Side-chain replacements in a nanobody designed against a Bacillota DNA cytosine methyltransferase

A leucine on a β-strand marked the centre of the site on the target, a DNA cytosine methyltransferase from Bacillota. Framework, CDR2 and CDR3 residues of the starting binder, a 124-residue nanobody, all converged on it. Every structure and binding outcome below was predicted by computation, and none was measured.

Target sequence: MEQIRITKEMRYADGKDGKANDLIRPRFFVWENVPGAFSSQNGEDFKAVLEESIRIADHTVSVPRPAGGVWKSAGCILGREFSLAWRVLDAQYWGVAQRRKRIFLVADFGGHTAPKILFEQDRLLGNT

Starting nanobody: QVQLVESGGGLVQPGGSLRLSCAASGFTLSEYAMGWFRQDPGKEREFVAALDSGDSYAAYADSVKGRFTISRDNAKNTLYLQMNNPKPEDTAVYYCARLESFGGGILIFAYDYWGQGTQVTVSS

That leucine was target L78, and CDR3 paired with its strand through backbone hydrogen bonds. Residues were numbered sequentially along each chain, without an antibody scheme. Each mutant was made in the nanobody and compared with its template, the best design up to that point.

(1) Y57H and I108V were made together. In CDR2, Y57 had contacted target L78, G79, R80 and H112, hydrogen-bonding to H112 and the G79 backbone. In CDR3, I108 had paired with the target C76 backbone and lain against C76 and L78. The predicted outcome was a loss of binding. The mutant could not be placed reliably. Smaller side chains may have covered L78 less well, but neither replacement could be blamed alone.

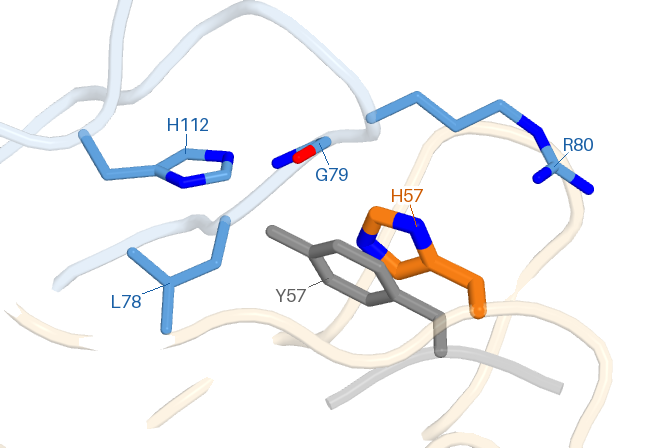
Y57H beside target L78, G79, R80 and H112, with the old side chain gray, the new one orange and target residues blue. These views use one predicted model apiece and draw its polar contacts as dashes; the text follows the consensus of the predictions, so the two can differ.

(2) F102Y added a hydroxyl to a CDR3 ring that had rested on target V61, V63, P64 and I77. The mutant was predicted to lose much of its affinity. No dependable complex emerged. This nonpolar patch probably offered the hydroxyl little room and no partner.

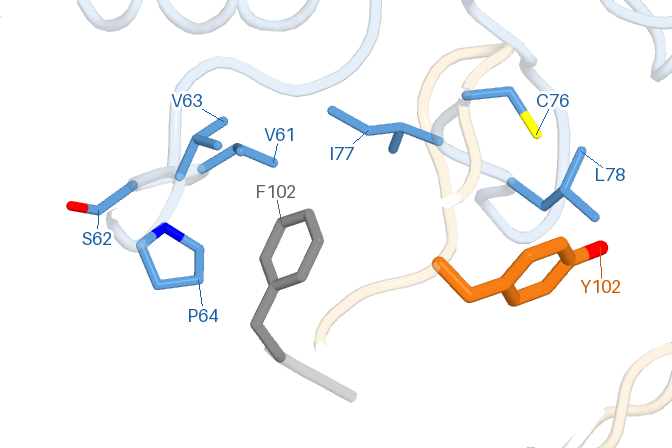
F102Y overlaid on the template's pose, near target V61, V63, P64 and I77.

(3) F102L put an aliphatic side chain where the ring had met that same patch. Against the template, it lost heavily on computed affinity. Its placement was uncertain. Hydrophobicity alone seemed insufficient, perhaps because leucine lacks the reach and flat face of phenylalanine.

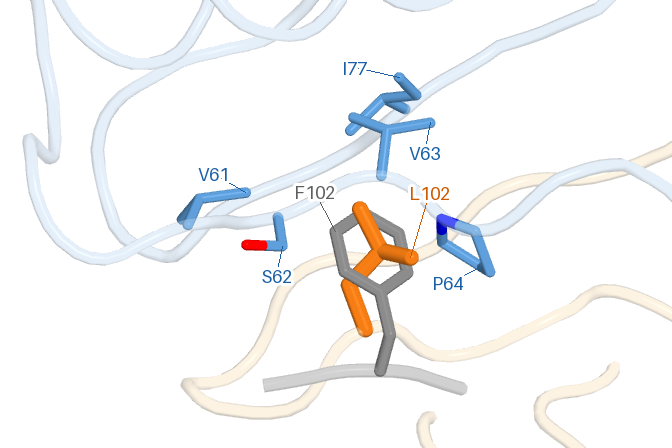
F102L with target V61, S62, V63, P64 and I77.

(4) F109Y altered the CDR3 ring that had sat against target P66, W71, K72 and W86. The nanobody's modelled hold was far weaker. No binding geometry could be trusted, although burying a hydroxyl among proline and tryptophan side chains was a plausible cost.

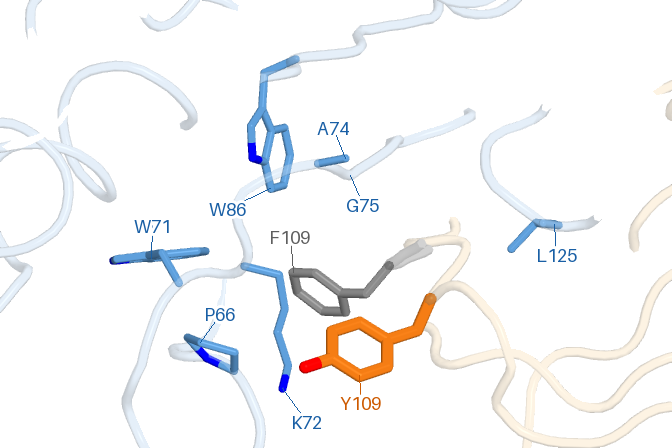
F109Y with target P66, W71, K72 and W86.

(5) F102S exchanged the ring on target V61, V63, P64 and I77 for a small polar group. The computed outcome was a large loss of binding. New contacts could not be assigned, but serine presumably left the patch uncovered.

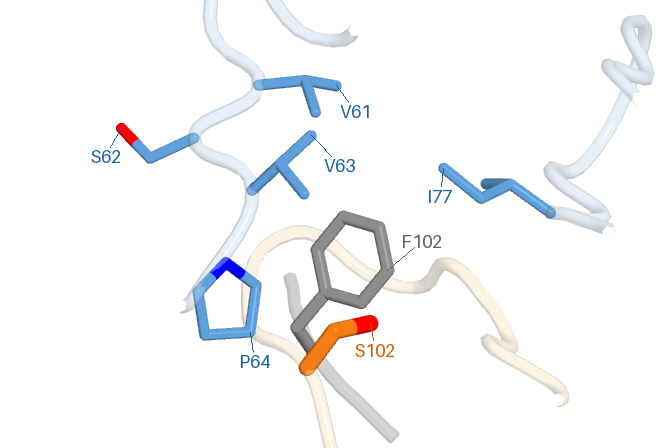
F102S with target V61, S62, V63, P64 and I77.

(6) L107F enlarged a CDR3 residue that had leaned on target I77. The mutant was expected to lose affinity. It adopted no convincing binding mode. A rigid ring may have been too bulky beside the paired strands.

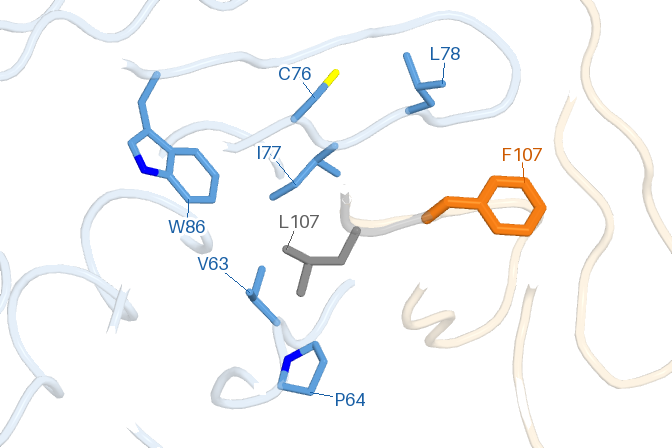
L107F with target V63, P64, I77 and W86.

(7) G105S gave a side chain to a CDR3 glycine that had only grazed target L78 and G79. Against the template, it lost on predicted affinity. Its contacts remained unresolved, though a hydroxyl may have suited the largely nonpolar surroundings poorly.

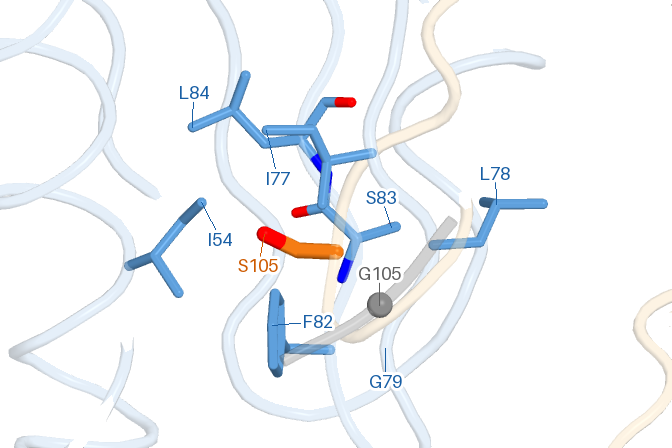
G105S overlaid on the template's pose, near target I77, L78, G79 and F82.

(8) Y111D placed an acid at a CDR3 position that had made no consistent contact with the target. The predicted hold was far stronger, and this mutant became the template. D111 formed a salt bridge with target K72, and this charge pairing beside the hydrophobic contacts probably explained the gain. Binder Y57 traded its hydrogen bonds to target G79 and H112 for one to the L78 backbone, while ceasing to pack against L78. Binder A59 also reached target H112, and binder F102 reached target S62.

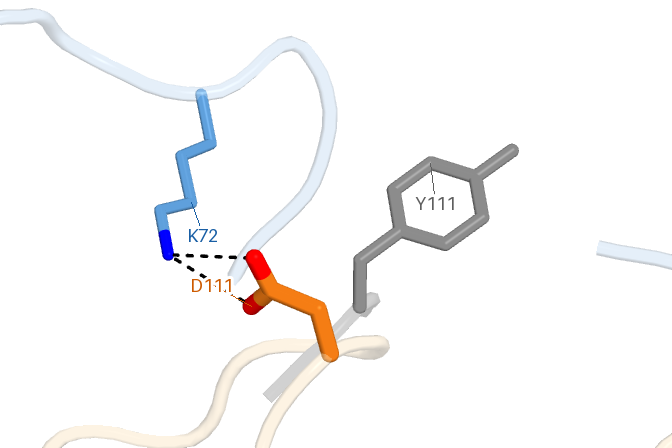
Y111D with target K72.

(9) G103M replaced a CDR3 glycine that had brushed target V61 and S62. The modelled outcome was a loss of binding. Methionine merely skimmed V61, and binder F109 lost contact with target G75. The loop may have given up flexibility without gaining useful packing.

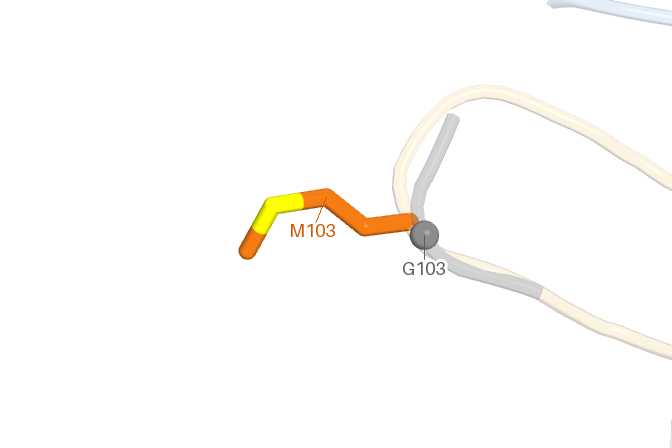
G103M, with no target residue near enough to be drawn.

(10) F102L was made again, now alongside D111, where the ring had touched target S62, V63, P64 and I77. The mutant was predicted to lose affinity. Leucine kept all of these except S62. Binder L107 gained target W86, but binder A59 and F109 parted from target H112 and G75, respectively. As before, leucine appeared to fill the patch less well than phenylalanine.

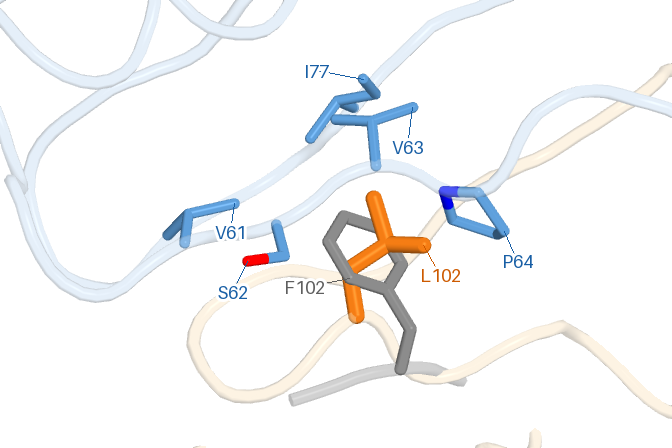
F102L in the D111 background, with target V61, S62, V63, P64 and I77.

(11) A59Q lengthened a CDR2 residue that had nestled against target L78 and H112. Against the template, it lost substantially on computed affinity. Glutamine hydrogen-bonded to H112 but left L78, and binder Y57 lost its bond to the L78 backbone. The new polar contact apparently did not repay the disturbance around the central leucine.

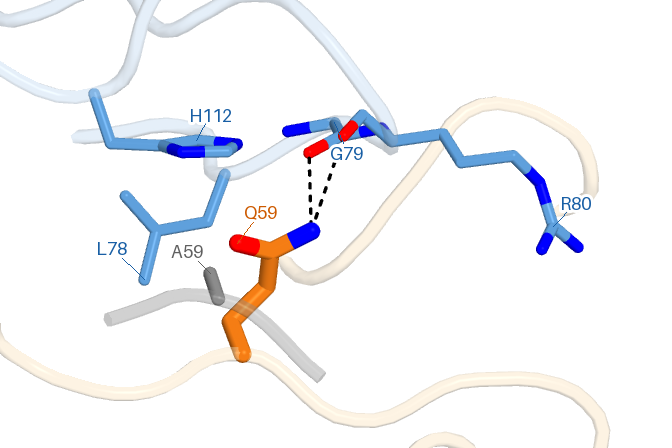
A59Q with target L78, G79, R80 and H112.

(12) G104S changed a CDR3 glycine that had lightly touched target V61, G79 and F82. The modelled hold was much weaker. Serine hydrogen-bonded to target D58, and binder A110 paired with target A74. In CDR2, however, S56 lost its backbone bond to target R80, A59 left target H112, and Y57 switched its bond from target L78 to G79. The glycine may have permitted a loop shape that let both CDRs seat together.

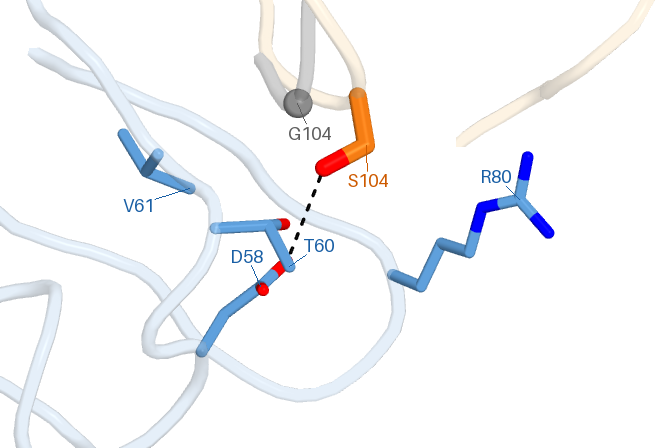
G104S with target D58, T60, V61 and R80.

(13) Y57F removed the hydroxyl from a residue that had bonded to the target L78 backbone and lain on G79 and R80. The predicted outcome was a gain in binding, and F57 joined D111 in the template. The ring kept G79 and R80 and now also packed against L78. Nonpolar cover of the leucine was seemingly worth more than the hydrogen bond.

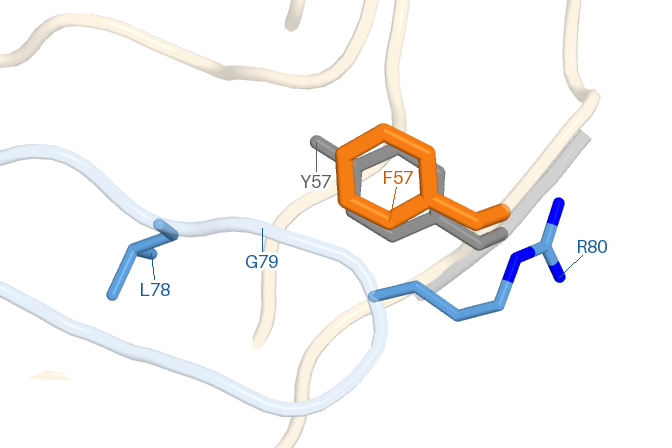
Y57F with target L78, G79 and R80.

(14) S56K and G105I were made together. The backbone of CDR2 S56 had bonded to target R80, while G105 had scarcely reached target L78. The mutant was predicted to gain affinity, and both replacements were carried forward. K56 retained the backbone bond, and I105 settled against target V61, V63, I77 and F82, taking over V63 and I77 from binder F102. Binder F47 gained a backbone bond to target E120 and binder L107 reached target P64, whereas binder F109 left target P66. Better filling of the hydrophobic patch was a likely reason, though neither replacement was tested alone.

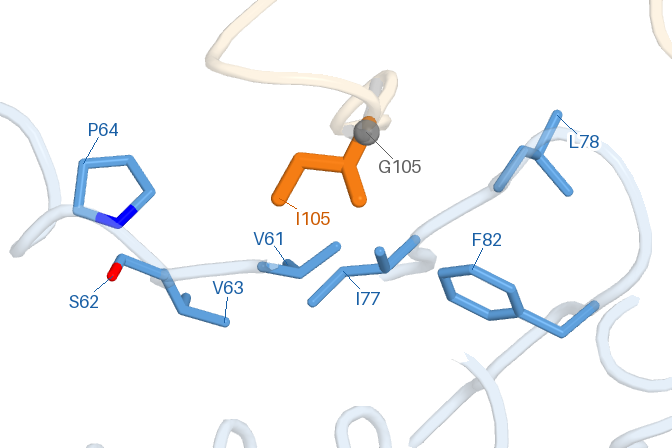
G105I with target V61, V63, I77 and F82.

(15) I105P and I106V were combined in CDR3. I105 had covered target V61, V63, I77 and F82, and I106 had paired with the target L78 backbone. Against the template, the mutant lost badly on predicted affinity. V106 kept the pairing, but proline reached only V61 and F82, with binder F102 returning to V63 and I77. The salt bridge from binder E44 to target R87 also disappeared. Reduced packing or a constrained backbone could have been responsible, and the two replacements could not be separated.

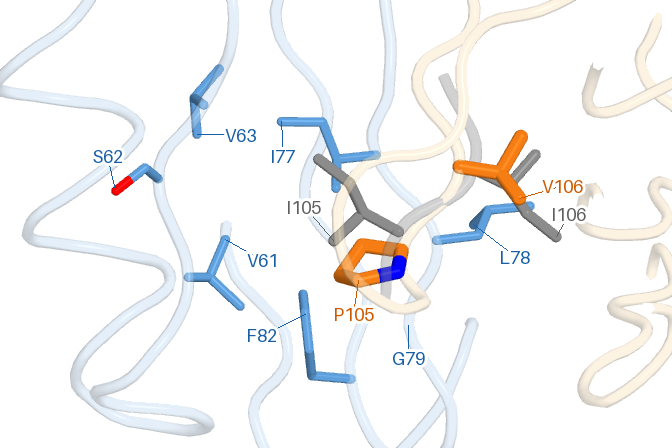
I105P and I106V with target V61, V63, I77, L78 and F82.

(16) L29I altered a CDR1 residue that had no lasting contact with the target. The computed hold was essentially unchanged, and the template was retained. I29 likewise made no stable contact, which probably explained the tolerance. Binder F47 lost its backbone bond to target E120, with no evident cost.

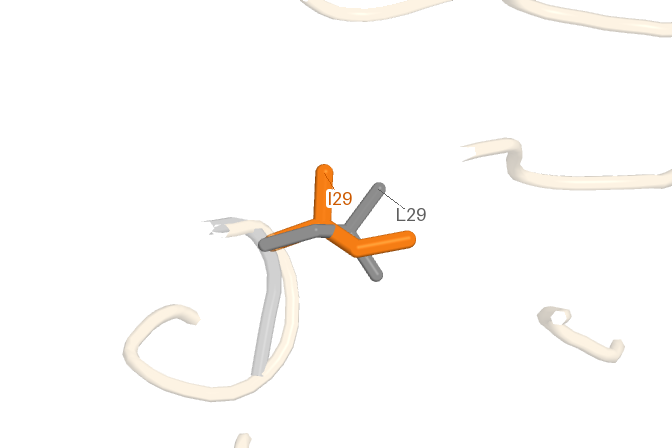
L29I, with no target residue near enough to be drawn.

The best design overall was mutant 14, which carried S56K, Y57F, G105I and Y111D. It was predicted to bind far better than the starting nanobody, and its interface was modelled with confidence.

Final nanobody: QVQLVESGGGLVQPGGSLRLSCAASGFTLSEYAMGWFRQDPGKEREFVAALDSGDKFAAYADSVKGRFTISRDNAKNTLYLQMNNPKPEDTAVYYCARLESFGGIILIFADDYWGQGTQVTVSS

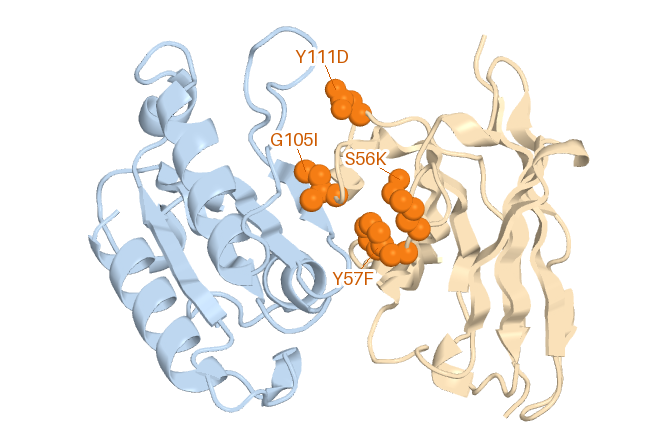
The final complex, with the target pale blue, the nanobody pale orange and side chains that differ from the start as orange spheres.

For this target, the predictions favored a CDR3 whose I106 and I108 backbones paired with target L78 and C76, with binder F47, F57, I108 and a small A59 enclosing L78. Along the hydrophobic surface from target V61 to W86, they favored phenylalanine at binder 102 and 109, leucine at 107 and, as part of a double replacement, isoleucine at 105. An acid at binder 111 facing target K72 gave the largest predicted gain, complementing the salt bridge from binder E44 to target R87. The predictions disfavored hydroxyls at binder 102, 105 and 109, smaller residues at 102, added bulk at 59 and 107, and the replacements tried for G103 and G104. They also disfavored the pairs Y57H with I108V and I105P with I106V.